# Substitutions in an antibody Fv against a Mycolicibacterium DNA-directed DNA polymerase

Target, DNA-directed DNA polymerase from Mycolicibacterium: MLAKGGGDSEVSSEPWIPRSRSHVVTFAQDLTERAEMDDAIRQLTRQTLDEVVEQGRIVTRVAVTVRTSTFYTRTKIRKLGSPSTDAGLITETALAVFDQFELDRPIRLLGVRLELSMDDVPSAEPVTTHQ

Starting Fv, numbered sequentially along each chain: VH: EVQLQQSGPELVKPGASVKISCKASGYTFTDTDMNWMKQSPEKSLEWIGEIDPGSGDTTDNQKFKAKATLTVDKSSSTAYMQLKSLTSEDSAVYYCARGQGDYWGQGTSVTVSS VL: DIVLTQSPASLAVSLGQRATISCRASESFGEDDENQIQWYQQKPGQPPKVLIYASVFLESGVPARFSGSGSGTDFSLNIHPVEEDDIAMYFCQQADDGGITFGGGTKLEIK

The predicted pose of the binder on its target:
Amino acid sequence: MLAKGGGDSEVSSEPWIPRSRSHVVTFAQDLTERAEMDDAIRQLTRQTLDEVVEQGRIVTRVAVTVRTSTFYTRTKIRKLGSPSTDAGLITETALAVFDQFELDRPIRLLGVRLELSMDDVPSAEPVTTHQ
Amino acid sequence: EVQLQQSGPELVKPGASVKISCKASGYTFTDTDMNWMKQSPEKSLEWIGEIDPGSGDTTDNQKFKAKATLTVDKSSSTAYMQLKSLTSEDSAVYYCARGQGDYWGQGTSVTVSS
Amino acid sequence: DIVLTQSPASLAVSLGQRATISCRASESFGEDDENQIQWYQQKPGQPPKVLIYASVFLESGVPARFSGSGSGTDFSLNIHPVEEDDIAMYFCQQADDGGITFGGGTKLEIK
């Protein structure tokens, strides 16, 4: 029926469990320098991974999204050898995925998506954390 | 602000042709492709084709290859779609959309009546 | 050619609850490329409006109660909490070098 009152309806405790975390940036001026693009990828990856770790989740695939100055948007993805939260490995993977793009135009937007393992999802109702 | 302004409604007889215009503003017209969509009265959406406004090159859905012709006028930043040999099955709302559909025109209603 | 199968065709949800709309692609693009699903809202008499691009990214100006998820062949749009302004048709879309494909649409109503 209806209608939850207040606080519980604002909740993130619903059974829906995110399959990924992601962040995107749109540049005020389109990027033309590879070093700036790489720095943005590193920053987006760190930001996204910090959220993944904070939520007790584990990364399985790394996706990079590129939008060019001509508004062409593409996403490429790579599976990790095993699920991981290793920042070095995940960042290297994001950069390697980004290397697969044939960039011949300025870049308007970069995004990183980290896909998460569904096998190790923490309980949202942690009845007992061993206490 | 990006805007795609389409020409007005068309009421035409079977066998006629119509040419729908789509004038772009708020961005550089040649920076991205223009796509055309058909929405039937039952609300289903179909892709008609894409035109590169810089080169004039098109990629067409084979279903519409004999029906629709896409052109551009770079000097007026306007894309056109001509529909020919109209039948009642062509009655629909037609949209232009920038690129992969991040902005759409307001739509042009085409009604083919006998 | 990719076929997008959208479900349900019609959905009635109480205000404040969650609506979930599914979009399934007939093919996955393999190891290096990923399906890119765009989600649209279309209100009567209006053109479609982008909500989500590249499957998960929220378009500027779209409320955070909209979210996209999925990868490979299975994608979803979530709306939580559902508000009266969300009464509309919703479409998923995929685009690749061969063209643009749409799902069949989902009508969202408030019950």

All structures and binding effects described here were computed, and none was measured.

## Step 1: light-chain A54S, S55P and V56T

Light-chain A54S, S55P and V56T together were likely a major setback. In the parent's CDR-L2, V56 had rested against target R113, A54 had grazed target T65 and T75, and S55 had made no lasting contact. The variant could not be placed reliably on the target. Proline may have distorted the loop, but its effect was not isolated.

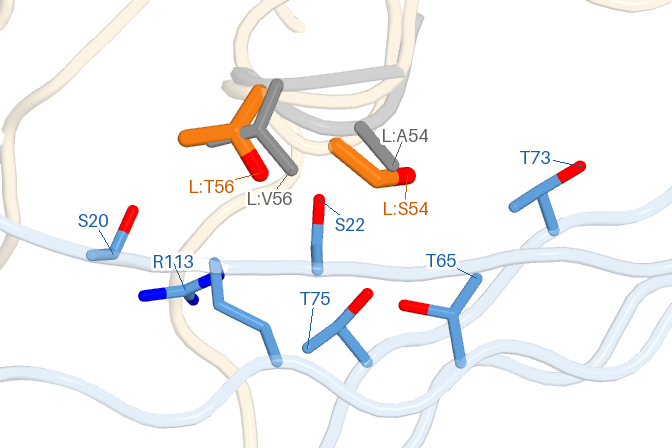
Light-chain V56T and A54S near target T65, T75 and R113, with old side chains gray, new ones orange and target residues blue. Here and below, any dashes link polar atoms that lie close in one sampled model; the text goes by what most predictions agree on, which may be fewer bonds.

## Step 2: heavy-chain D33P

With heavy-chain D33P installed, the Fv was predicted to be a superior binder. Neither residue touched the target consistently, so direct contacts did not explain the gain. Proline may have stiffened CDR-H1 in a useful shape. This variant became the parent sequence.

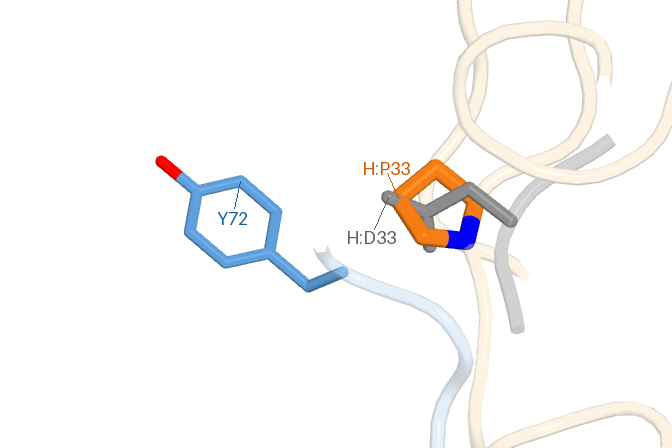
Heavy-chain D33P beside target Y72.

## Step 3: heavy-chain P33T

The binder bearing heavy-chain P33T was expected to engage the target less tightly than the parent sequence did. Threonine brushed target Y72, where proline had made no stable contact, but presumably restrained the backbone less. Proline stayed.

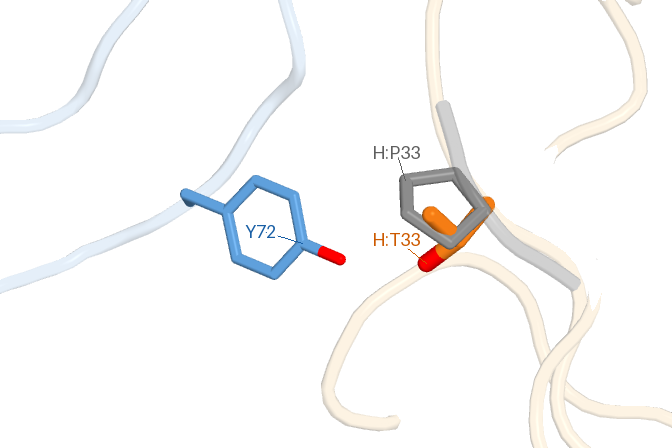
Heavy-chain P33T near target Y72, with the old binder overlaid on the new pose.

## Step 4: light-chain Y53M and V56R

With light-chain Y53M and V56R in place, the modelled binder fell far short of the parent sequence. Framework Y53 had lain against target R67 and L109, and V56 against target R113; the variant had no dependable pose. Losing the aromatic ring or bringing two arginines together could each have been responsible.

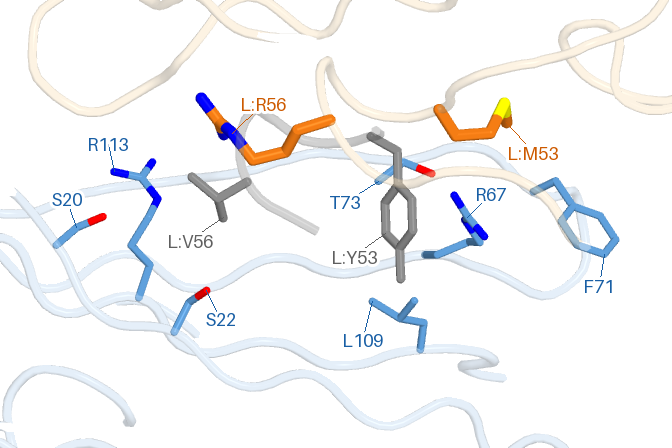
Light-chain Y53M and V56R with target R67, L109 and R113.

## Step 5: light-chain E34L

Light-chain E34L was likely a setback. Leucine preserved this CDR-L1 position's packing against target T75 and I77 but gave up the salt bridge to target R113. Hydrogen bonds from light-chain Q36 to the target T75 backbone and from light-chain S71 to target E115 also disappeared. The glutamate's salt bridge apparently outweighed any repulsion from nearby target E115.

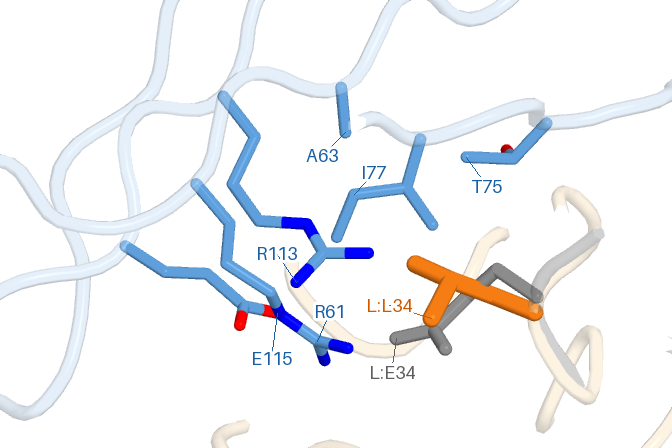
Light-chain E34L among target T75, I77, R113 and E115.

## Step 6: light-chain E34H

With light-chain E34H installed, the Fv was predicted to be an inferior binder. Histidine only skimmed target T75, keeping neither the glutamate's packing nor its salt bridge. The Fv shifted, and light-chain D32 lost its backbone hydrogen bond with target I77. A new salt bridge from light-chain D33 to target R74 evidently did not compensate, and E34 was retained.

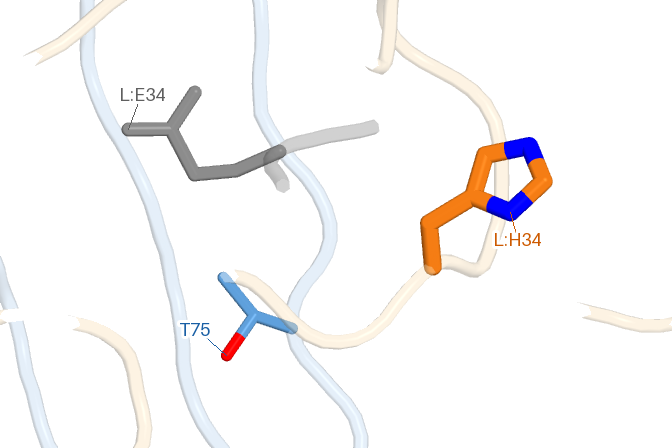
Light-chain E34H beside target T75, with the old binder overlaid on the new pose.

## Step 7: heavy-chain T32Q and light-chain D97S

The binder bearing heavy-chain T32Q and light-chain D97S was computed to engage far less tightly than the parent sequence. T32 in CDR-H1 had hydrogen-bonded to the target T70 backbone, while D97 in CDR-L3 had just reached target R74. No credible complex emerged, leaving it unclear whether the longer glutamine or the missing acid mattered more.

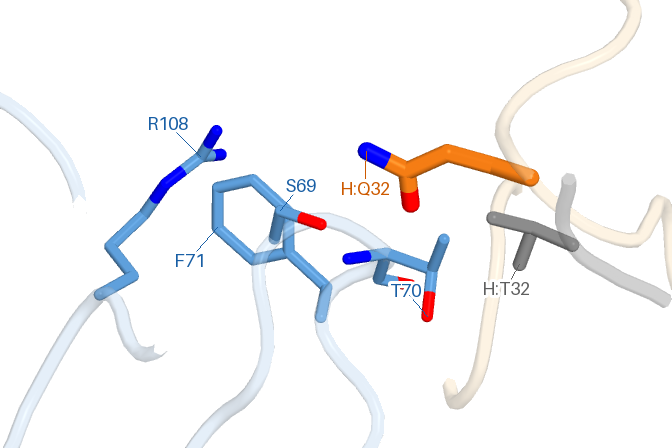
Heavy-chain T32Q near target S69, T70 and F71.

## Step 8: heavy-chain T32S and D102M, light-chain A54E

With heavy-chain T32S and D102M and light-chain A54E in place, the binder was expected to underperform the parent sequence badly. Besides altering the partner of target T70, this replaced two residues in glancing contact, D102 with target F71 and A54 with target T65 and T75. The resulting pose was uncertain. Glutamate may have been too large for the alanine's site, though any of the three could have contributed.

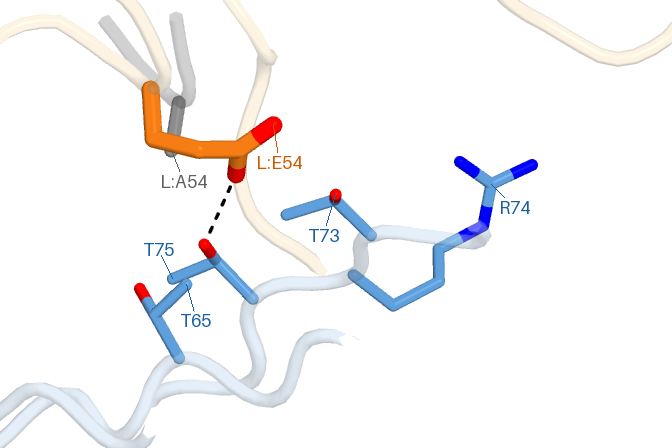
Light-chain A54E with target T65, T73, R74 and T75.

## Step 9: light-chain E34D and F57M

Light-chain E34D with F57M was likely a severe setback. The F57 ring in CDR-L2 had covered a strand surface formed by target S22, H23, V24, T65 and G111. Methionine lacks that flat face, and the shorter aspartate might have struggled to reach target R113. Without a trustworthy pose, both explanations remained conjecture.

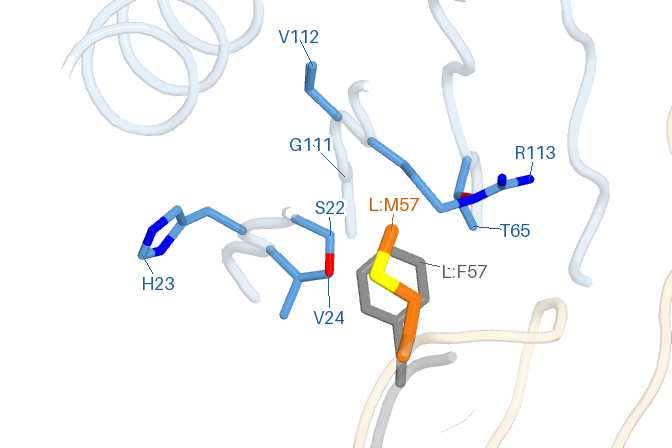
Light-chain F57M with target S22, H23, V24, T65 and G111.

## Step 10: light-chain V56L

With light-chain V56L installed, the Fv was predicted to be a much poorer binder. Valine had nestled against target R113, whereas the leucine variant could not be positioned with confidence. Because this conservative substitution came alone, it suggested a strict requirement for valine's shape, consistent with the earlier combinations carrying threonine or arginine here.

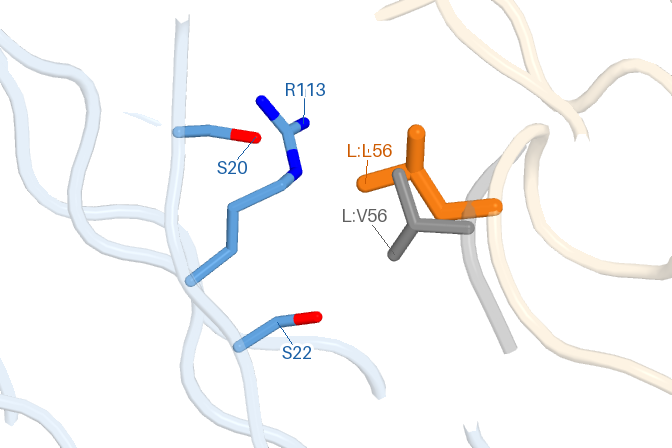
Light-chain V56L near target S20, S22 and R113.

## Step 11: heavy-chain R98I and light-chain A54T

The binder bearing heavy-chain R98I and light-chain A54T was expected to hold the target less tightly than the parent sequence did. Isoleucine in CDR-H3 still leaned on target F71, threonine now pressed against target T65, and heavy-chain D102 gained a salt bridge to target R67. However, light-chain E34 lost its packing on target T75, and light-chain Q36 its hydrogen bond to the target T73 backbone. Loosening the hold on that strand may have cost more than the new contacts returned.

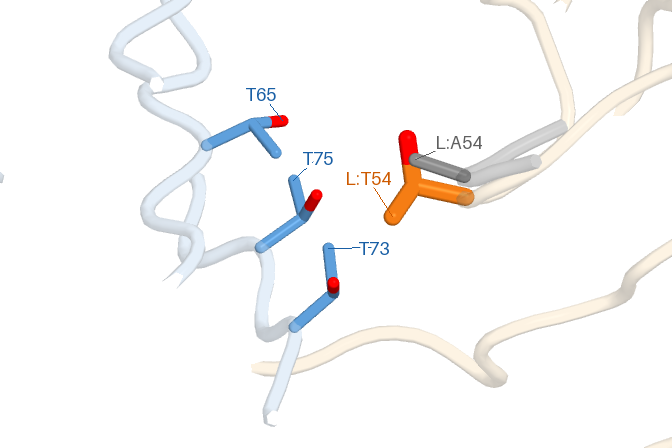
Light-chain A54T beside target T65, T73 and T75.

## Step 12: heavy-chain Q100E and light-chain Q36N

With heavy-chain Q100E and light-chain Q36N in place, the modelled binder outperformed the parent sequence. Q100 in CDR-H3 had only grazed the target. In a shifted pose, glutamate packed against target Y72, hydrogen-bonded to the target T73 backbone and formed a salt bridge with target R74, which also paired with light-chain D97.

The shorter N36 in CDR-L1 kept its bond to the target T73 backbone but surrendered contacts with target R74 and T75. Better charge pairing plausibly drove the gain, although neither substitution was tried alone. Both were carried forward.

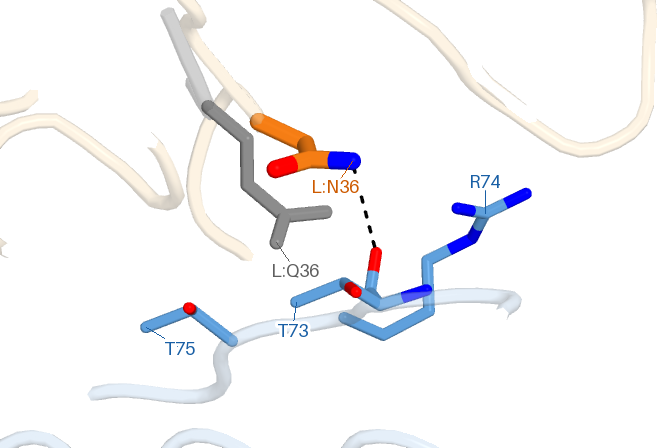
Light-chain Q36N with target T73, R74 and T75.

## Step 13: heavy-chain E50W

Heavy-chain E50W was likely a wash. The CDR-H2 glutamate had packed against and hydrogen-bonded to target Y72, while tryptophan found no steady partner and the pose moved. That contact therefore seemed dispensable, but the parent sequence kept E50.

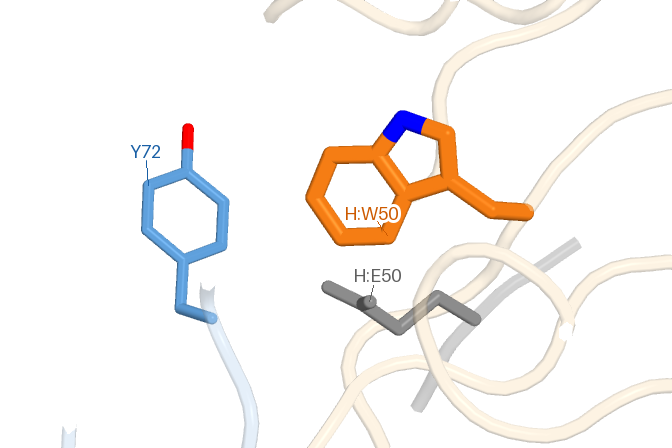
Heavy-chain E50W near target Y72.

## Step 14: heavy-chain D31G and T32I, light-chain A95S

With heavy-chain D31G and T32I and light-chain A95S installed, the Fv was predicted to be a superior binder. T32 had already lost its hydrogen bond to target T70 in step 12 and rested on target F71. Isoleucine covered both, suggesting that nonpolar bulk now suited the site. Heavy-chain position 31 remained in marginal contact with target S69 and T70, as did light-chain position 95 with target R74. The credit could not be divided, and all three entered the parent sequence.

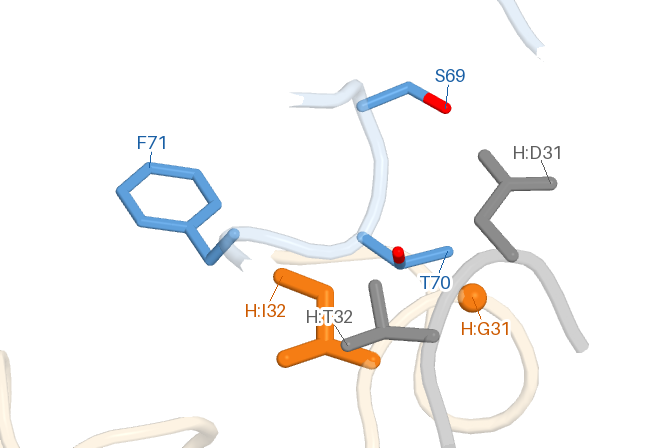
Heavy-chain T32I and D31G beside target S69, T70 and F71.

## Step 15: heavy-chain G31K and E50D

The binder bearing heavy-chain G31K and E50D was computed to engage far less tightly than the parent sequence. G31 had brushed target S69 and T70, and E50 had hydrogen-bonded to target Y72; the variant gave no convincing complex. Since tryptophan had been tolerated at position 50, suspicion fell on placing lysine near an arginine-rich surface, though aspartate could not be excluded.

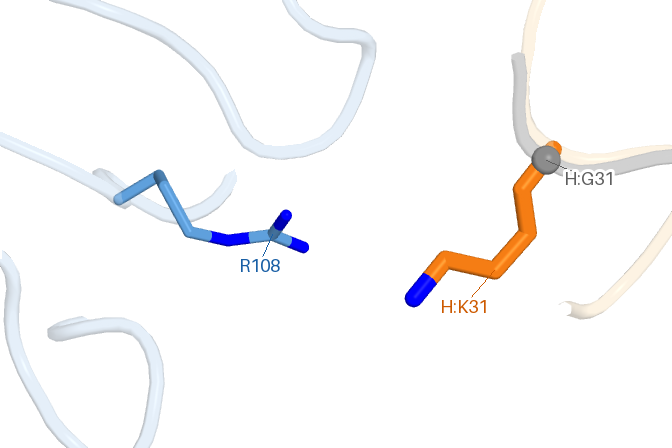
Heavy-chain G31K near target R108, with the variant overlaid on the earlier pose.

## The best design and what the target favored

The best design combined heavy-chain D31G, T32I, D33P and Q100E with light-chain Q36N and A95S, and was predicted to bind far better than the starting Fv.

Its sequence: VH: EVQLQQSGPELVKPGASVKISCKASGYTFTGIPMNWMKQSPEKSLEWIGEIDPGSGDTTDNQKFKAKATLTVDKSSSTAYMQLKSLTSEDSAVYYCARGEGDYWGQGTSVTVSS VL: DIVLTQSPASLAVSLGQRATISCRASESFGEDDENNIQWYQQKPGQPPKVLIYASVFLESGVPARFSGSGSGTDFSLNIHPVEEDDIAMYFCQQSDDGGITFGGGTKLEIK

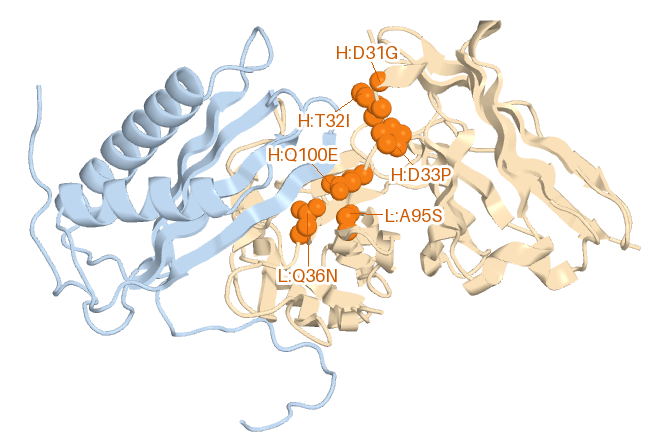
The final complex, with the target pale blue, the binder pale orange and side chains differing from the start as orange spheres.

The predictions favored a binder that hydrogen-bonded to the target backbone at T73, T75 and I77, using heavy-chain E100 and light-chain N36, E34 and D32. They also favored acids facing the basic side chains: light-chain E34 at target R113, heavy-chain E100 and light-chain D97 at target R74, and the untested light-chain D33 at target K76.

Packing came from light-chain V56, where compact valine seemed necessary, and the aromatic light-chain Y53 and F57, which were replaced only in combinations. Heavy-chain I32, P33, R98 and D102 covered target T70 to Y72, with proline preferred at position 33. Light-chain R18 and N78 lay against target W16 but were never varied.

The predictions argued most directly against neutralizing light-chain E34, enlarging light-chain V56 or replacing heavy-chain P33. More tentatively, they discouraged enlarging light-chain A54 or adding positive charge opposite this basic surface.